The target is an antibiotic biosynthesis monooxygenase family protein from Marinobacterium.

Target sequence: MYARHLTFRSTPDNRPEIEAFAGEVYAFFQTLDGFVSVVFGVSEDETEYGSFSLWDTREAAENAGRRAGEEIATRHKRVMMTKAEVKYFEAFSPAQLNRRD

Starting antibody Fv, with heavy and light chains each numbered sequentially: VH: DVQLQESGPSLVKPSQTLSLTCSVTGDSSSLPIWSWIRKFPGNRLEYMGYVVGDKPSFYNPSLKSRISITRDTSKNQYYLDLNSVTTEDTATYYCANFNSEYWGQGTLVTVSA VL: DIVLTQSPATLSVTPGNSVSLSCRASQSVRGLLHWYQQKSHESPRLLIKYASKLESGIPSRFRGRGRGTRFRLSINSVETEDFGMYFCQQLFGQLRTFGGGTKLEIK

Predicted starting complex, target first:
Amino acid sequence: MYARHLTFRSTPDNRPEIEAFAGEVYAFFQTLDGFVSVVFGVSEDETEYGSFSLWDTREAAENAGRRAGEEIATRHKRVMMTKAEVKYFEAFSPAQLNRRD
Amino acid sequence: DVQLQESGPSLVKPSQTLSLTCSVTGDSSSLPIWSWIRKFPGNRLEYMGYVVGDKPSFYNPSLKSRISITRDTSKNQYYLDLNSVTTEDTATYYCANFNSEYWGQGTLVTVSA
Amino acid sequence: DIVLTQSPATLSVTPGNSVSLSCRASQSVRGLLHWYQQKSHESPRLLIKYASKLESGIPSRFRGRGRGTRFRLSINSVETEDFGMYFCQQLFGQLRTFGGGTKLEIK
């Protein structure tokens, strides 16, 4: 399993639109093969926003990022005030979590 | 720069299936989520559901057993099918994007014997 | 379901006066609320998005305020073209419910 971490900067005034944007991304991710879960977050001062999504494979995570970028993010580029920083992580679980591969 | 237009019959008999098409034109390729909304006589608006890609994504629970929303990406069209209609389904039907920023012109469908 | 209650149901006003329309949500929708105007035989027209952002092309006499469960649409110096129906819609839930509407009519 692979995780995709995306962050960008914005403003507190943009938060409602960024929350609506996240709703679009979540609805879209649920239709993609290999989607497991996602969490969206914002920094305490509301200037940094991001997501941490979990996928069956790296290829699924990369495809999701490309498609969300092309199909959703282009309508919200005004609120993405910095280039999105994207990192990929191979997911692992300590034995205590009993996680399946 | 996005235009939506509903099309389909204006009159449907009780117990039949109401079938509508939404045609999307203009710069619409980045909008993956489309919805149907209806307005009853008396000015009550009801959100019916939405589709993402070619998979059903959400239906209003009050309609769940009767509604289907589907997409044909090759034609830039979205479809509403509402089964087993009654006179209470008489309404103006609108297609719209997910956040309801763009609306079609609406089409009045009357359900009558 | 998230219920939006709009009040008053009808608001009679003389052109030139100012009005305020209410939308109350049964639970917090944070800032995820839109306001629409609908005139007879027209589709809804987006006025205010995300509680307070004026949509492009909408006159500045329209102003939205609120967060959480209580929202208001203000119209300063109502003009004759402003008469019609006004709806709120929440975008927080999957079921994106509408308020029952407020009819703005000439007094």

Every structure here is modeled, so read each effect on binding as a prediction, not a measurement.

The first mutant carries light G31Y, and its predicted binding outlook is strongly negative. Light G31, in CDR-L1, only grazes target P16, and with tyrosine there the antibody has no reliable pose on the target. A plausible inference is that the loop needs glycine's small size or backbone freedom. The starting design remains the parent sequence, the best so far and the base for the next mutant.

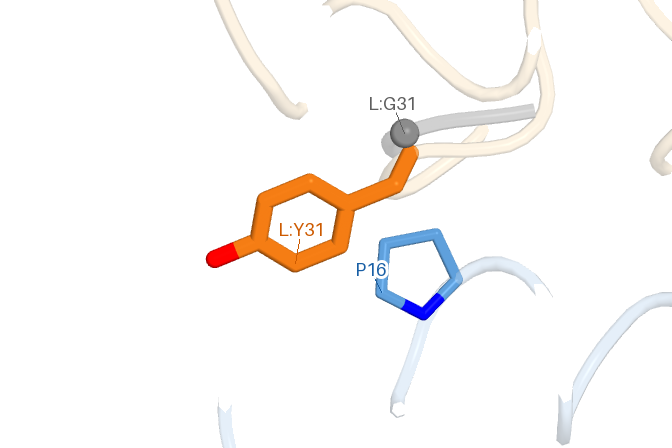
Light G31Y beside target P16, with the old side chain in gray, the new one in orange and the target in blue. Here and below, any dashes link polar atoms that lie close in one sampled model; the text counts only contacts that most of the models share.

Combining heavy I33K, heavy N99R and light G31L gives a large predicted affinity loss. In the parent sequence, heavy I33 rests against target E24, heavy N99 hydrogen-bonds to it, and light G31 brushes target P16. Positive charges near a glutamate may look attractive, but the mutant cannot be placed with confidence. The longer side chains may crowd the site, though no single mutation can be blamed.

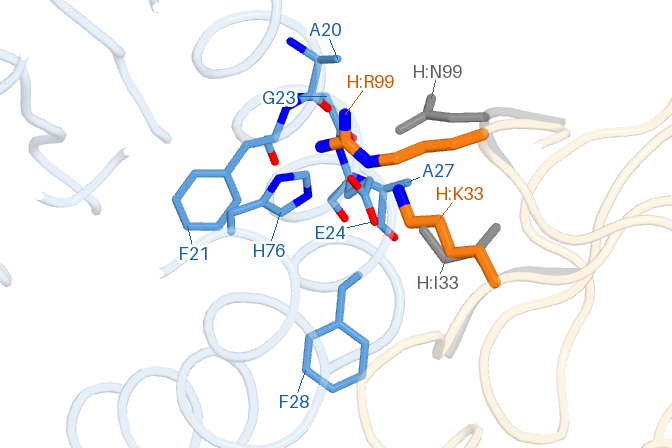
Heavy N99R and I33K laid onto the parent's pose, near target A20, G23, E24, A27 and F28.

As a result of heavy N99S, affinity is predicted to fall sharply. This CDR-H3 mutation keeps a polar side chain but shortens it, and no dependable complex is found. Serine may be unable to reach target E24 as asparagine does, or may support the loop's shape less well.

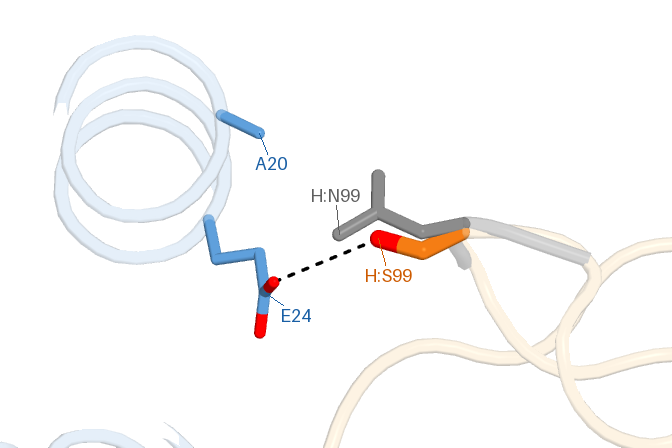
Heavy N99S with target A20 and E24.

For heavy S30Q with heavy L31F, the computed binding outlook is positive. Both lie in CDR-H1. Serine touches target E71 and R75, whereas glutamine lies against target T74 and R75 and makes a backbone hydrogen bond to R75. Phenylalanine keeps leucine's contact with that arginine, and its ring may suit the flat guanidinium group better. Their effects cannot be separated, and both enter the parent sequence.

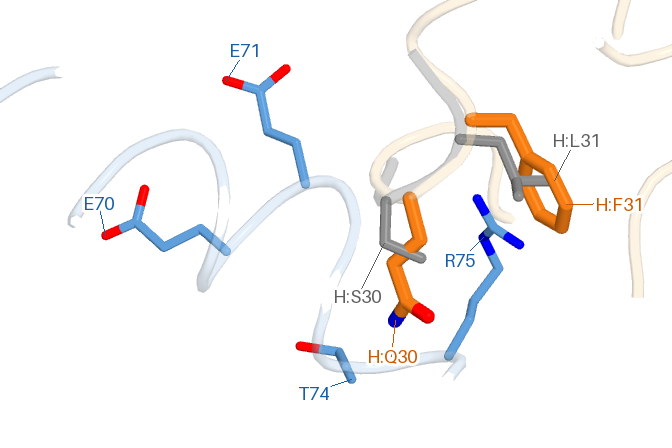
Heavy S30Q and L31F with target E70, E71, T74 and R75.

The mutant with heavy P32L, heavy P56R and light Y50F shows a predicted affinity gain. Heavy L32 meets target F28, E71 and I72, as proline did, and may fill this largely hydrophobic patch more fully. In CDR-H2, heavy R56 reaches target Q30 and T31, where proline had no lasting contact. Light F50, in CDR-L2, still covers target P16, E17 and A20 without the hydroxyl. Although heavy V52 loses contact with target F28, all three mutations are carried forward.

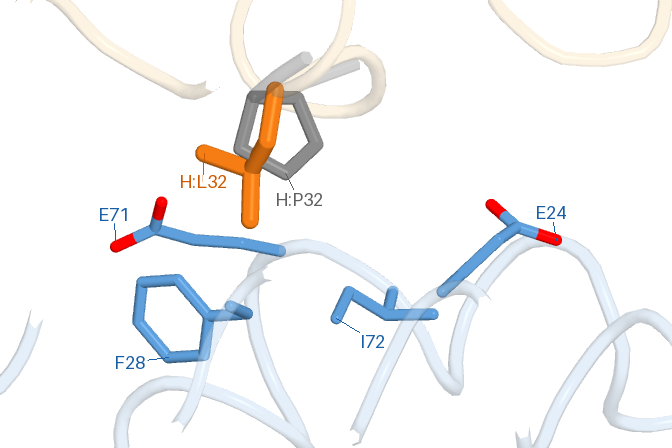
Heavy P32L among target E24, F28, E71 and I72.

With heavy Y50I, affinity toward the target is expected to drop. Neither residue at this CDR-H2 position touches the target steadily, so the effect is probably indirect. Heavy R56 gains a hydrogen bond to the backbone of target Q30, while heavy L32 loses target E71, but these shifts do not clearly explain the result. The parent sequence keeps its tyrosine.

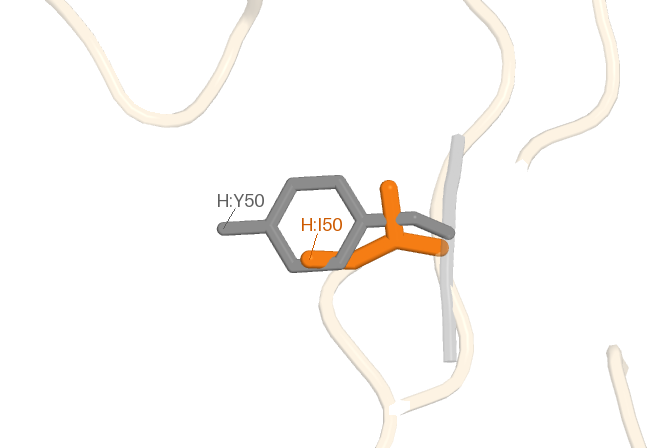
Heavy Y50I, with no target residue near enough to draw.

Heavy S57G has a favorable predicted binding outlook. Neither serine nor glycine makes a lasting target contact here, but the CDR-H2 neighbors change: heavy Y50 now meets target A27, and heavy V52 regains target F28. In exchange, heavy L32 loses target E71 and heavy R56 draws back from target Q30 and T31. Glycine's flexibility may let the loop settle against hydrophobic surface. The mutation joins the parent sequence.

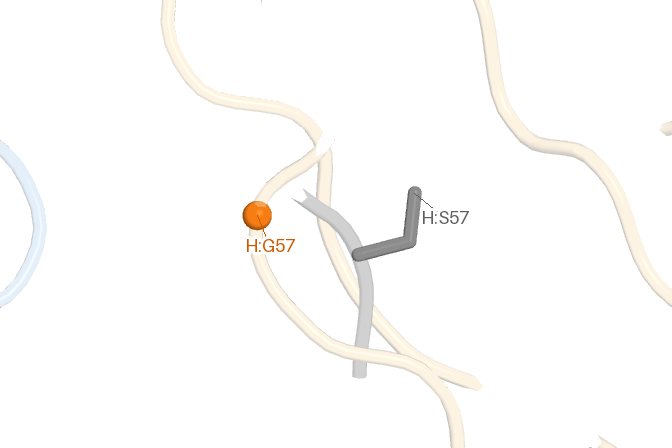
Heavy S57G, with no target residue within drawing range.

Pairing heavy L32V with heavy K55L leads to a steep loss of predicted affinity. In the parent sequence, heavy L32 sits against target F28 and I72, and heavy K55 lies on target T31. The mutant has no trustworthy pose. Valine's shape may fit the patch poorly, but the removal of lysine's charge and reach could also contribute.

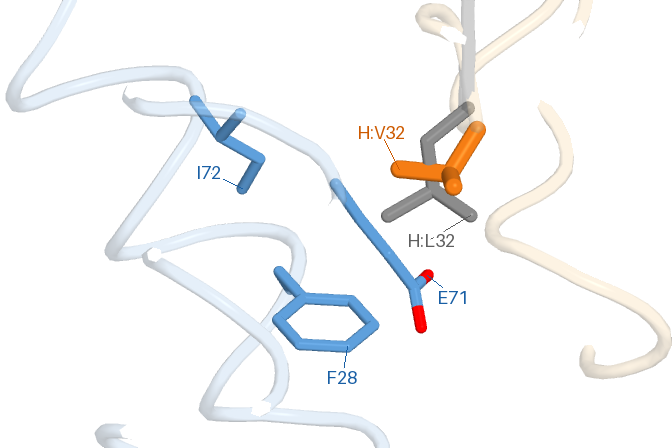
Heavy L32V with target F28, E71 and I72.

As a result of heavy F98L and light F50L, modeled affinity declines. Heavy L98, in CDR-H3, preserves the contact with target E24. Light L50 holds target P16 and E17 but no longer reaches A20, and light K53 loses a hydrogen bond to the backbone of target D13. Leucine is hydrophobic too, yet it seems to cover this helix less well than a ring at one or both positions. Neither mutation is kept.

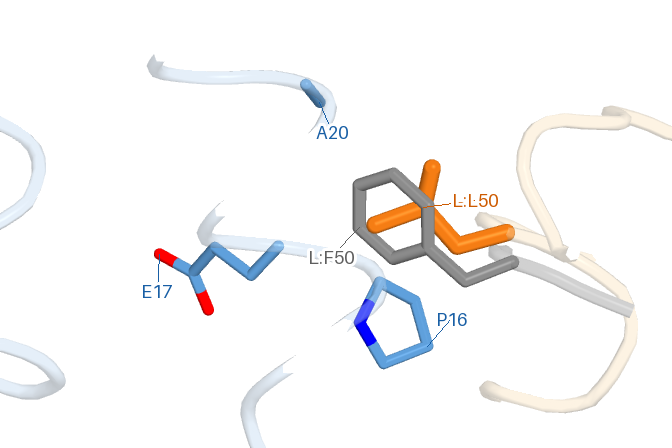
Light F50L with target P16, E17 and A20.

For heavy V52A with heavy R56K, the predicted outlook is very poor. Heavy V52 nestles against target A27, F28 and T31, while alanine only skims A27 and T31. Arginine and lysine at heavy 56 both scarcely reach target T31, so the lost valine packing is the likelier cause, though it is not tested alone. A new salt bridge from heavy K55 to target D33 does not compensate.

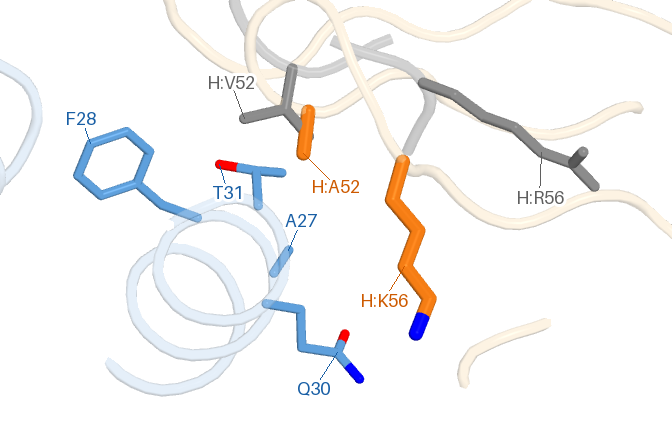
Heavy V52A and R56K with target A27, F28, Q30 and T31.

The mutant carrying heavy I33V and heavy F98W shows a predicted affinity loss. Both positions still touch target E24, and tryptophan extends to target G23 and A27 as well. A wider footprint is therefore no guarantee of improvement. The contacts do not explain this result, and the parent sequence stands.

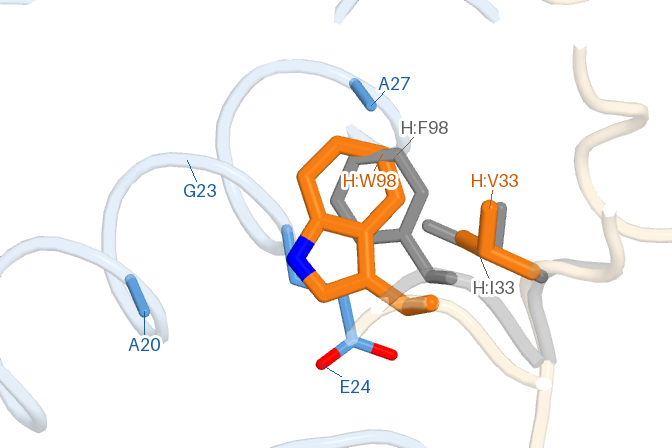
Heavy F98W and I33V with target A20, G23, E24 and A27.

After heavy F31Y, heavy Y50L and light L32D, much of the affinity is predicted to be lost. In the parent sequence, heavy F31 contacts target R75, heavy Y50 contacts target A27, and light L32 covers target P16, E19 and A20. No convincing complex emerges for the mutant. Aspartate would replace hydrophobic packing with a negative charge beside target E19, which makes it a reasonable but unproven suspect.

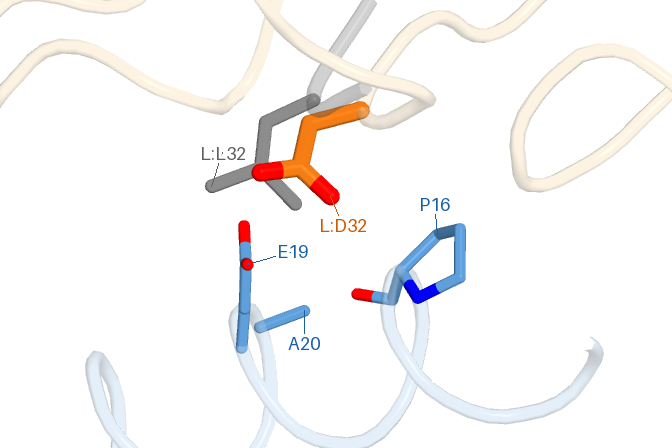
Light L32D with target P16, E19 and A20.

For heavy L32V with light K53I, the predicted binding outlook is much worse. Valine keeps target F28 but gives up leucine's contact with I72. In CDR-L2, isoleucine loses lysine's hydrogen bond to the backbone of target D13 and only grazes target R78. Heavy Y50 also parts from target A27. Both mutants containing heavy L32V fare badly, which suggests that leucine fits better, although each also removes a lysine.

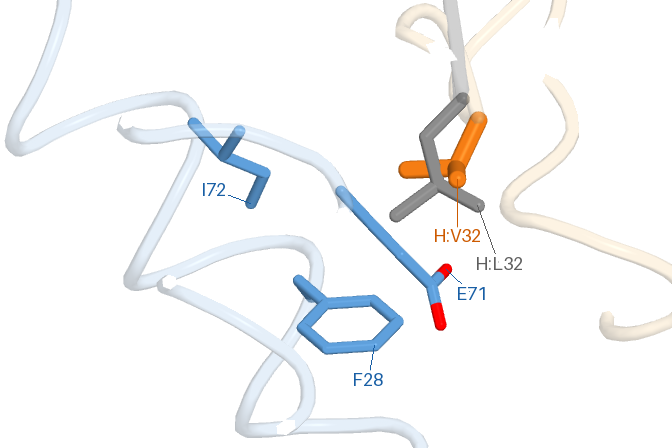
Heavy L32V beside target F28, E71 and I72.

Heavy N99Y, light G31R and light L32T together give a large loss of computed affinity. Heavy N99 by now only brushes target A20 and E24, as light G31 does target P16, but faint contact need not mean spare room. Both positions receive bulky residues, while threonine offers less hydrophobic surface than light L32 does to target P16, E19 and A20. The mutant's placement is too uncertain to show its contacts.

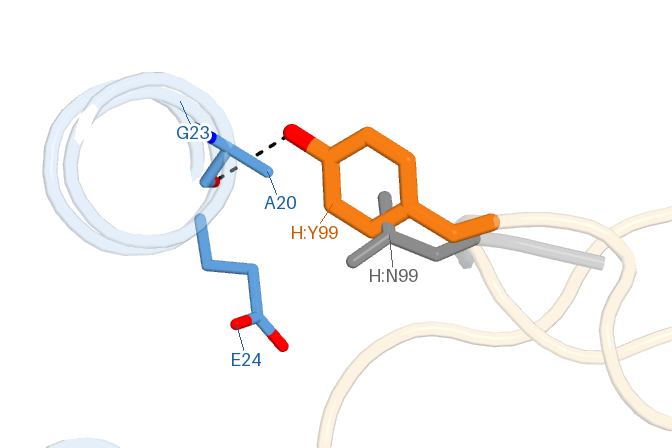
Heavy N99Y with target A20, G23 and E24.

As a result of heavy F98L, heavy N99F and light F50A, affinity is expected to drop steeply. The mutant, which has no reliable pose, removes the rings lying on target E24 and on target P16, E17 and A20, and adds one at heavy 99. Smaller, charged and aromatic replacements for that asparagine all accompany large losses, hinting that its particular shape matters, though only serine is tested alone.

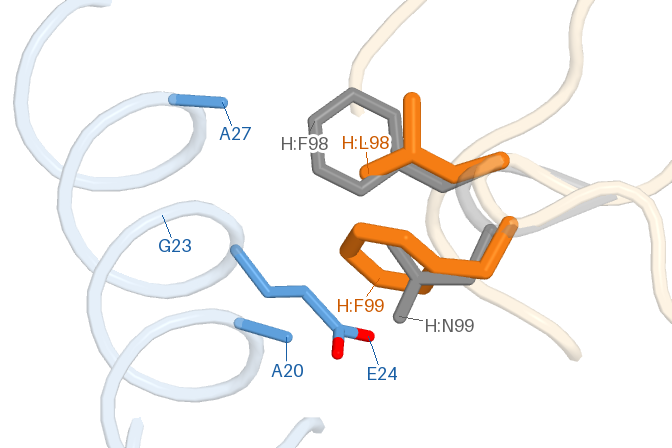
Heavy N99F and F98L laid onto the parent's pose, near target A20, G23, E24 and A27.

Heavy V52I with light F50N has a strongly negative modeled outlook. Isoleucine adds a carbon where valine already fits against target A27, F28 and T31, and asparagine puts a small polar group where a ring covered target P16, E17 and A20. Crowding, lost hydrophobic cover or both could be responsible, but the complex is too uncertain to tell.

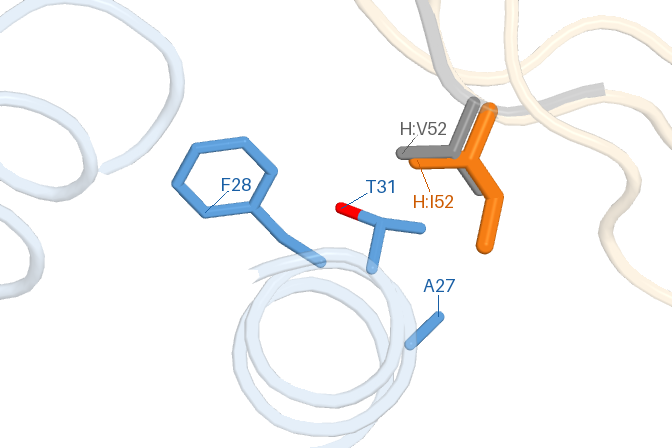
Heavy V52I with target A27, F28 and T31.

The mutant combining heavy Y50I and light G93S shows a predicted affinity gain. Isoleucine only skims target A27, where tyrosine made firmer contact, and neither residue at light 93, in CDR-L3, touches the target steadily. Heavy L32 recovers target E71, while heavy V52 loses target A27. Heavy Y50I alone was unfavorable earlier, so the difference may come from light G93S or the intervening heavy S57G; the contacts do not settle which. Both mutations are kept.

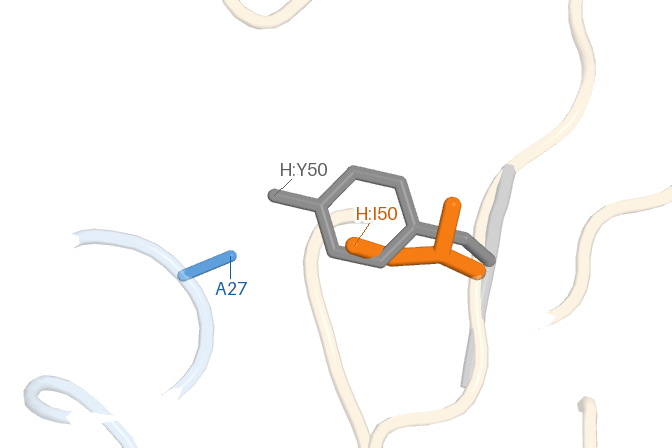
Heavy Y50I with target A27.

This mutant is the best overall and is predicted to bind far better than the starting design, with a confidently modeled interface. It carries heavy S30Q, L31F, P32L, Y50I, P56R and S57G, plus light Y50F and G93S.

Final sequence: VH: DVQLQESGPSLVKPSQTLSLTCSVTGDSSQFLIWSWIRKFPGNRLEYMGIVVGDKRGFYNPSLKSRISITRDTSKNQYYLDLNSVTTEDTATYYCANFNSEYWGQGTLVTVSA VL: DIVLTQSPATLSVTPGNSVSLSCRASQSVRGLLHWYQQKSHESPRLLIKFASKLESGIPSRFRGRGRGTRFRLSINSVETEDFGMYFCQQLFSQLRTFGGGTKLEIK

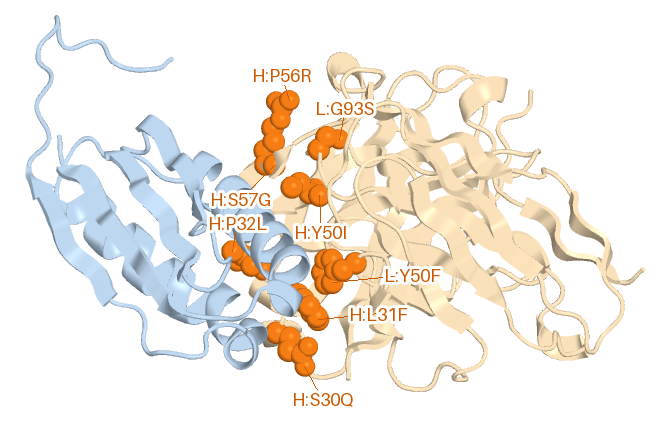
The final complex, with the target in pale blue, the antibody in pale orange and the mutated side chains as orange spheres.

The predictions favor a binder that covers this target's helices with closely fitting hydrophobic side chains and places polar groups at the edges. On the heavy chain, that means Q30 and an aromatic F31 against target R75, leucine at 32 across target F28, E71 and I72, and valine at 52 against target F28 and T31. Heavy I33 and F98 rest on target E24 and heavy K55 on target T31, while glycine at heavy 57 appears to help indirectly. On the light chain, L32 and the ring of F50 cover the surface around target P16 and A20. Around them, light R30 forms a salt bridge with target E19, light K53 hydrogen-bonds to the backbone of target D13, and light Q94 to target Q30.

The predictions argue against enlarging light G31 or replacing heavy N99, however faint their contacts look. Less directly, the combined mutants discourage resizing heavy V52 or F98, valine at heavy 32, removing the ring at light 50, and polar or acidic residues at light 32. Fit appears to matter more here than simply adding bulk or opposite charge.